# A nanobody on the helical face of hemerythrin

The surface this nanobody covers consists of two neighbouring helices and their connecting loop, with nonpolar side chains in the middle and mostly acidic ones around the edge. It belongs to a hemerythrin from Gammaproteobacteria.

Target sequence: MPGSAEKKPLLLLGYDPIDEDHRDFMAIIEDIMGVDNVGFATMFEALLSHTEAHFERENKLMEASGYPAMGEHRGEHARVMGEFKQFHQRVKRGLIPFGRAFVAERLLPWFELHITTMDAALAAHLRASHH

Starting nanobody: DVQLVESGGGLVQPGGSLRLSCAASGFPFSLRLQGWFRQAPGKEREFIGSIYGSRGSAFYAVSEKGRFTISRDNSKNTLYLQMNSLRPEDTAVYYCAALVRLRGGKLTLYWGQGTLVTVSS

Computed backbone of the complex, before any changes:
């Protein structure tokens, strides 16, 4: 039964550039959970870079479209990036279990909530403003 | 057997361009992460950028200043790194890497041998 693994379906927001980033994020997350410890640090850095690029893309879209809630949304991106970078330092020191816990217990649950709330509102704004 | 072979490195003057290639064999190309890294003398290996999956949008380290472009030709099982406006600070051994699942289920990151790029007048 597929539900025994408790994998949630990815919510597509109807805005292709954001949806593509979200698909890639989930694919990277699935692979990083299965990579051996030797490759984990490299995959963690790749995931961090992907996330940073995605947040920068969303921030630019918010600026260009005049999104009213831009300040709050960008603040949440900055908070998560700060946390991500702190755990990256632990991973670079070889503390791999902290990195695995961050991905599984902090980042993924945050992402699932973020896409259904803040990113959904942004996607609706972008569709309405034809950006 | 999994094999990644970088080529295209060499000596180039500041401001010049190079295109590096990474020929891949022994695994299903374009399924997972494929990326470029570099290691300058006396420094840690650093991430440049990557493509993920068959759809293949590239993403790059934040420190990347937009001078490098990653692309892929699935028909040739080859990953590319186009480097423009090269500077002496870009002198490094450049590596490609790919995430591969072999029979037995474990995901492993494989590395090529590297190709040297020297930027000097």
């Amino acid at each position: 039964m597929p539900g025994s693994a408790e994998k949630k379906p990815l919510l597509l927001l109807g805005y292709d550039p954001i949806d593509e980033d979200h698909r890639d994020f989930m694919a990277i997350i699935e692979d990083i959970m299965g990579v051996d410890n030797v490759g984990f640090a490299t995959m963690f850095e790749a995931l961090l870079s992907h996330t940073e690029a995605h947040f920068e893309r969303e921030n630019k879209l918010m600026e260009a479209s005049g999104y009213p809630a831009m300040g709050e949304h960008r603040g949440e991106h900055a908070r998560v990036m700060g946390e991500f970078k702190q755990f990256h330092q632990r991973v670079k020191r070889g503390l791999i279990p902290f990195g695995r816990a961050f991905v599984a217990e902090r980042l993924l649950p945050w992402f699932e909530l973020h896409i259904t709330t803040m990113d959904a509102a942004l996607a609706a704004h972008l569709r309405a403003s034809h950006h | 057997d999994v094999q990644l072979v970088e080529s295209g490195g060499g000596l180039v003057q500041p401001g010049g361009s190079l295109r590096l290639s990474c020929a891949a064999s022994g695994f299903p190309f374009s399924l997972r992460l494929q990326g470029w890294f570099r290691q300058a003398p006396g420094k840690e290996r650093e991430f440049i950028g990557s493509i993920y999956g068959s759809r293949g949008s590239a993403f790059y380290a934040v420190s990347e200043k937009g001078r490098f472009t990653i692309s892929r030709d699935n028909s040739k099982n080859t990953l590319y790194l186009q480097m423009n406006s090269l500077r002496p600070e870009d002198t490094a051994v450049y590596y490609c890497a790919a995430l591969v699942r072999l029979r037995g289920g474990k995901l492993t990151l494989y590395w090529g041998q590297g190709t040297l790029v020297t930027v000097s007048s």

All structures and outcomes here are computed predictions, untested by experiment. Each variant is made from, and compared with, the best design so far, called the current lead. At first that is the starting nanobody.

## CDR1 and target D31

The predicted binding outcome for R32Y is a large loss. In the current lead, binder R32 forms a salt bridge with target D31. With tyrosine there, the nanobody cannot be placed reliably on the target. A neutral ring cannot reproduce the charge pairing, which may be the cause.

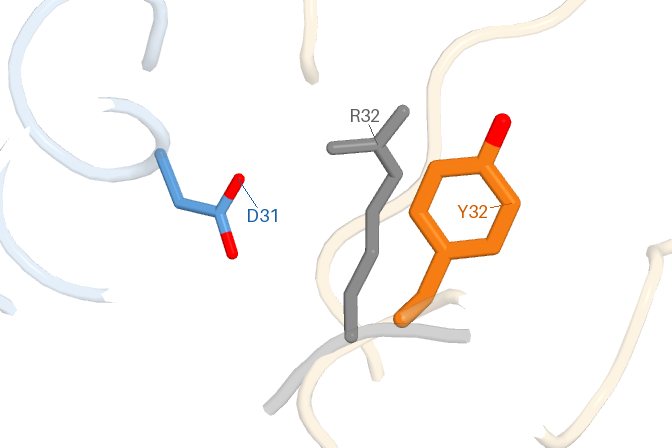
R32Y beside target D31, with the old side chain gray, the new one orange and target residues blue. In every panel, a dashed line is a polar contact in that particular model; the description keeps to bonds found in a majority of the models.

For S30R, the binding outlook is likely very negative. Binder S30 has no consistent contact with the target, yet arginine here leaves the binding arrangement uncertain. The contacts do not explain this result.

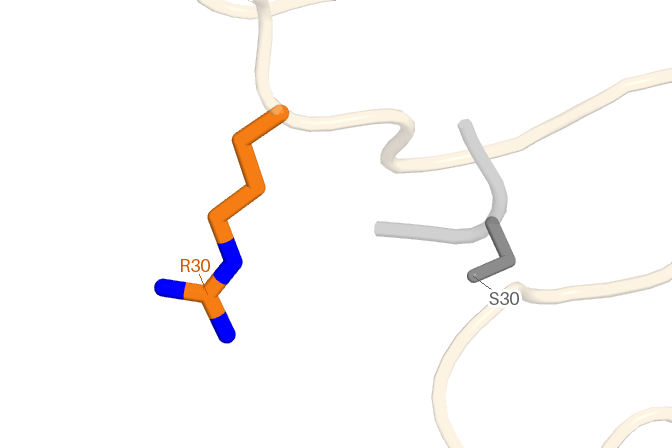
S30R laid onto the earlier design's pose, with no target residue near enough to draw.

The computed outcome of R32D for engagement of the target is a steep decline. The salt bridge to target D31 loses its positive partner, and no dependable arrangement emerges. Aspartate is short and shares the charge of D31, so repulsion may compound the loss, although neutral tyrosine also fares badly.

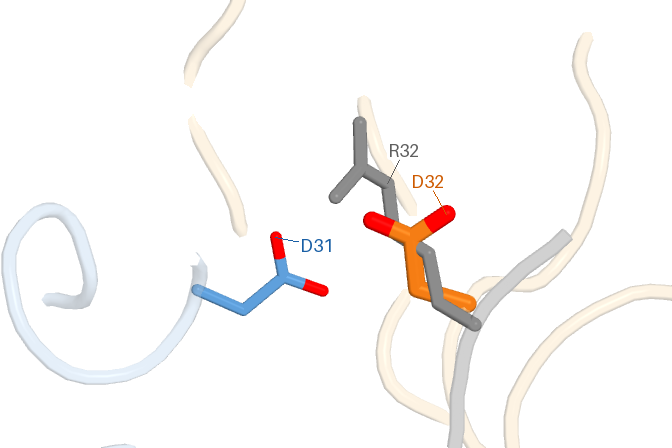
R32D with target D31.

## CDR2 at the charged edge

The sequence containing R55W is predicted to bind more loosely. Binder R55 sits near target R23, another positive charge. Tryptophan removes that pairing and rests against R23, while binder L107 loses contact with target G34. The bulky ring may shift how the nanobody sits, outweighing any relief from repulsion.

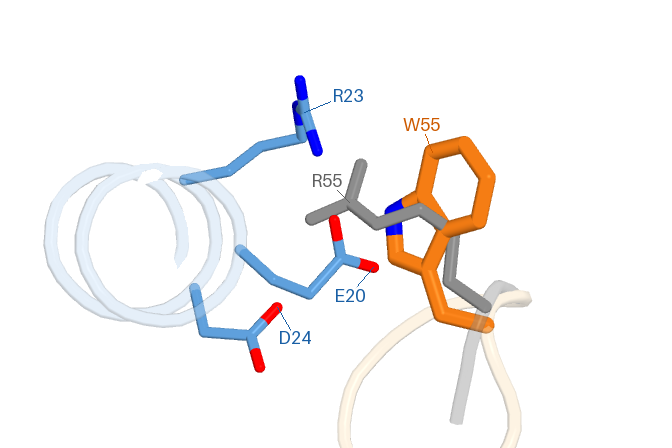
R55W with target E20, R23 and D24.

Following R55Q, the nanobody is expected to bind about as strongly as before. Glutamine also removes the charge near target R23, but finds no lasting partner. This suggests that the charge makes little net difference here, and that tryptophan's cost comes from its size or shape. The current lead keeps R55.

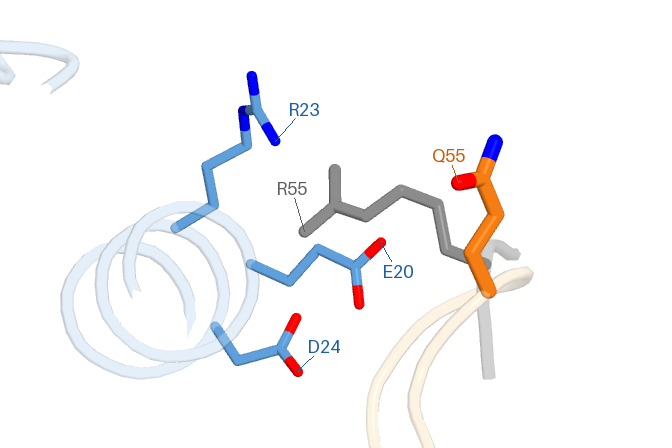
R55Q with target E20, R23 and D24.

## CDR3 and CDR1 near the connecting loop

Consider L107F, which is predicted to worsen binding greatly. Binder L107, in CDR3, lies against target D31, G34 and V35, and its backbone hydrogen-bonds to that of target D36. The phenylalanine variant has no reliable placement. Where backbones run this close, there is probably little room for a rigid ring.

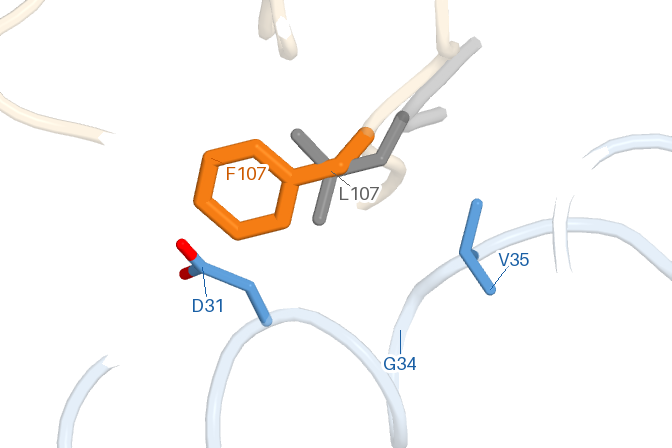
L107F with target D31, G34 and V35.

Against the current lead, the modelled outcome for R32I is a large loss. Isoleucine offers neither charge nor hydrogen bonds to target D31, and the complex again becomes uncertain. Aromatic, acidic and aliphatic replacements all fare poorly, pointing to a need for arginine's positive charge and reach.

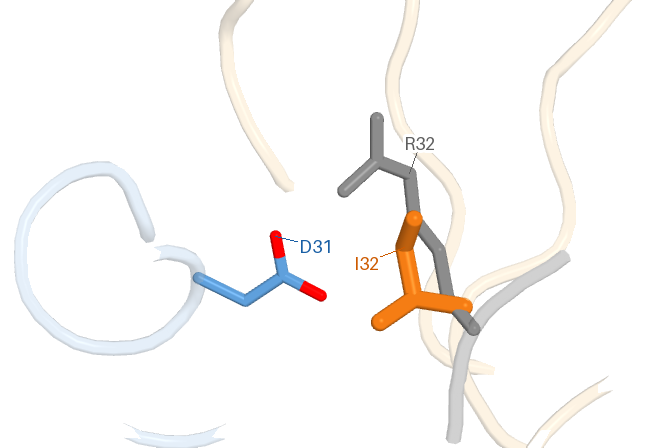
R32I laid onto the earlier design's pose, with target D31.

The predicted binding outlook for L99F is positive, and this variant becomes the current lead. Binder L99, in CDR3, touches target D31 and M43. Phenylalanine leaves D31, keeps M43 and reaches target V35, G39 and T42. The larger ring plausibly covers this mostly nonpolar patch better, helped by the space that glycine leaves on a helix surface.

Its neighbours adjust too. Binder L33 moves from target M43 to A46, binder L107 exchanges its packing against target G34 for a hydrogen bond between backbones, and binder W111 loses touch with target T42.

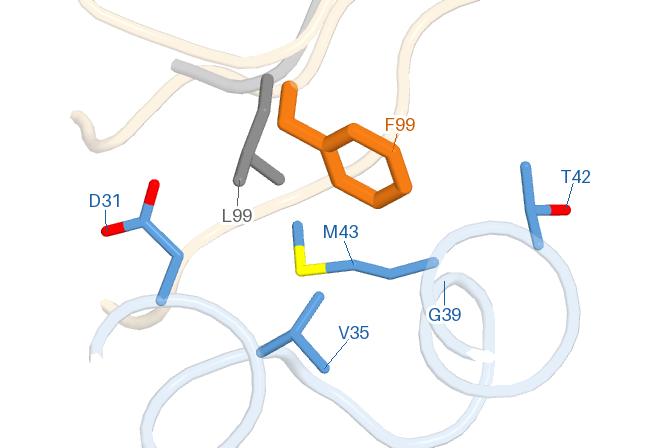
L99F with target D31, V35, G39, T42 and M43.

The computed effect of L107I on engagement is an improvement, so it joins L99F in the current lead. Isoleucine preserves leucine's contacts with target D31 and V35 and the backbone hydrogen bonds to G34 and D36, and it also nestles against G34. Elsewhere, binder L33 shifts from target A46 to I28, and binder Y52 loses its hydrogen bond to the backbone of target A27.

Isoleucine is the same size as leucine but branches nearer the backbone, which favors an extended chain. That shape may suit pairing with the target loop without adding phenylalanine's bulk.

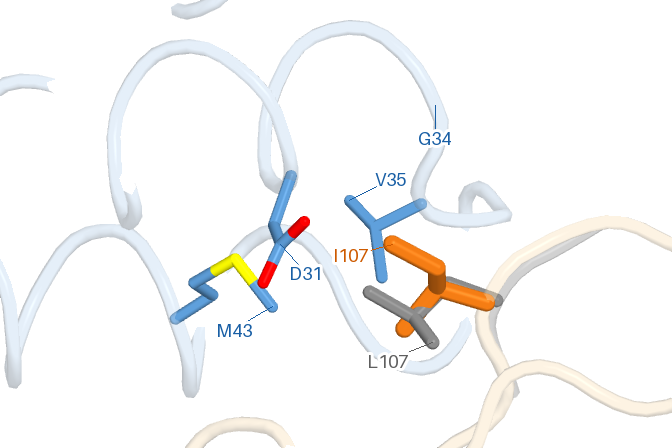
L107I with target D31, G34, V35 and M43.

## Between the helices

The sequence containing F59L is expected to hold the target more loosely. Binder F59, in CDR2, spans the helices by touching target I28, S49 and H50. Leucine retains only H50. Both side chains are hydrophobic, so the ring's breadth is probably what matters, and F59 stays.

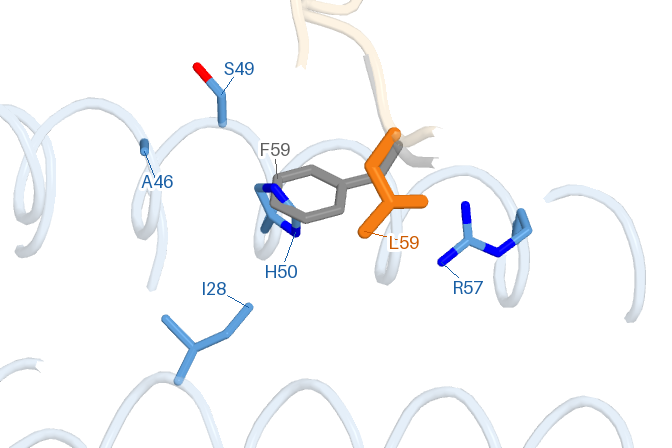
F59L with target I28, A46, S49, H50 and R57.

Following L33Y, the nanobody is predicted to bind far more weakly. Binder L33, in CDR1, contacts target I28, whereas tyrosine meets target A46. Binder R101 gains a salt bridge to target D31, but binder F59 loses target I28 and S49, and binder K106 loses target D36. A larger, more polar residue in this central spot may push its neighbours off the surface, a cost the new salt bridge apparently cannot repay.

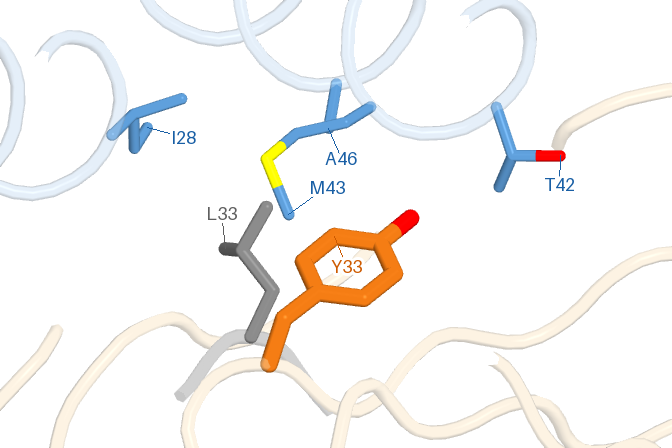
L33Y with target I28, T42, M43 and A46.

## CDR3 beside target D36

Consider T108S, which tends to leave modelled binding alone. Binder T108 only grazes target D36. Serine forms a hydrogen bond with it, while binder L33 loses contact with target I28. Hydrogen bonds at an interface edge compete with water, which may explain the lack of net gain. The substitution is not carried forward.

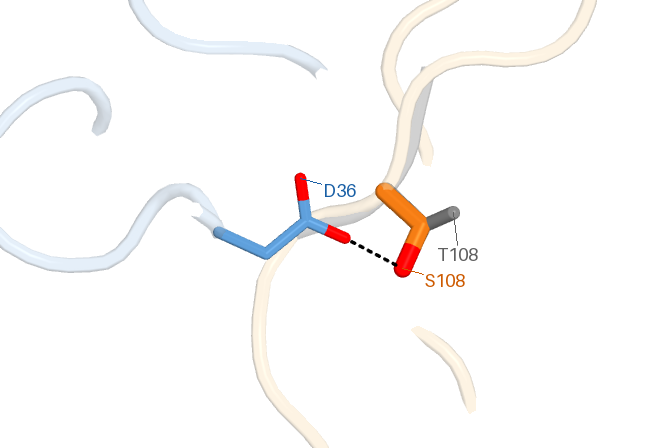
T108S with target D36.

The predicted outcome for K106T, relative to the current lead, is a wash. Lysine and threonine both lean on target D36, suggesting that this contact does not need a positive charge. Binder L33 gains target A46 and binder R55 gains a salt bridge to target E20, while binder F59 loses target I28. The current lead keeps K106.

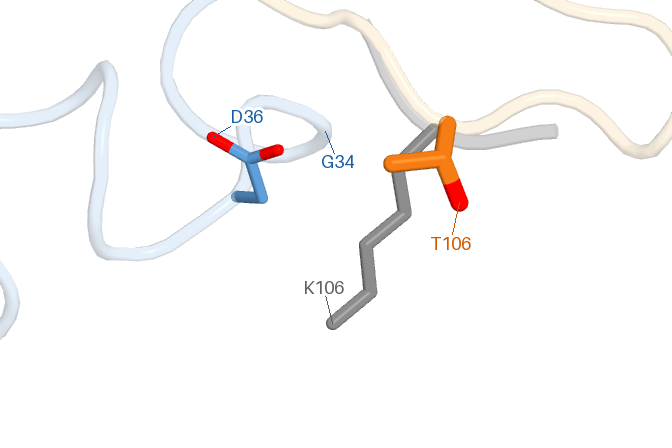
K106T with target G34 and D36.

## CDR2 over target I28

For Y52I, the computed binding outlook is positive, and the substitution enters the current lead. Binder Y52 lies against target A27, I28 and D31 and hydrogen-bonds to D31. Isoleucine keeps I28, gives up the others and meets target D24. Binder F47 gains a backbone hydrogen bond with target E45, and binder R55 forms a salt bridge with target E20, though it also nears the like-charged R23.

A smaller side chain may let CDR2 settle more closely against the helix. Losing a hydrogen bond can evidently be affordable when the surrounding interface adjusts.

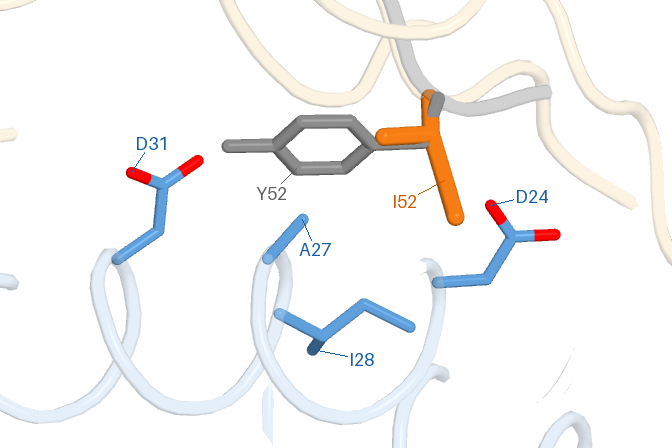
Y52I with target D24, A27, I28 and D31.

The expected outcome of I52P for engagement is essentially no change, so I52 stays. Proline touches target D24 and I28 just as isoleucine does, consistent with a preference for a compact nonpolar residue. Binder S57 gains a backbone hydrogen bond with target D24, and binder L33 trades target M43 for A46. The hydrogen bond from binder F47 to target E45 and the salt bridge from binder R55 to target E20 disappear, so neither seems essential to the advantage over tyrosine.

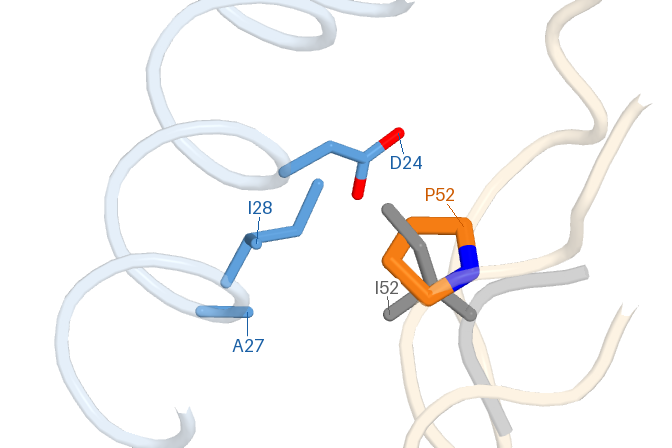
I52P with target D24, A27 and I28.

## The whole interface

The best design overall is Y52I+L99F+L107I. It is predicted to bind far better than the starting nanobody, and its interface is modelled with confidence.

Final sequence: DVQLVESGGGLVQPGGSLRLSCAASGFPFSLRLQGWFRQAPGKEREFIGSIIGSRGSAFYAVSEKGRFTISRDNSKNTLYLQMNSLRPEDTAVYYCAAFVRLRGGKITLYWGQGTLVTVSS

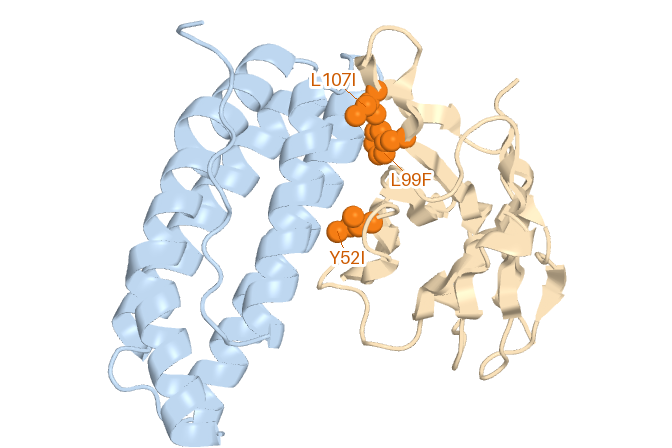
The final complex, with the target pale blue, the binder pale orange and side chains that differ from the start as orange spheres.

The predictions favor a binder that covers the nonpolar strip between the helices with closely fitted side chains. Phenylalanine suits binder position 99, over target V35, G39, T42 and M43, and position 59, over target I28, A46, S49 and H50. Smaller aliphatic residues suit the tighter-looking sites: leucine at 33, isoleucine or proline at 52, and isoleucine at 107, where the backbone pairs with target G34 and D36. Binder F37, L109 and W111 surround target T42, and binder F47 and V62 extend along the same helix, although no variant tests their importance.

Among the polar contacts, the clearest preference is for arginine at binder position 32, paired with target D31. The edge is more forgiving, with glutamine at binder 55, threonine at 106 and serine at 108 each making little predicted difference in the design where it appears. The predictions argue against replacing R32, shrinking F59, introducing arginine at 30, or placing bulky aromatic rings at binder positions 33, 52, 55 and 107.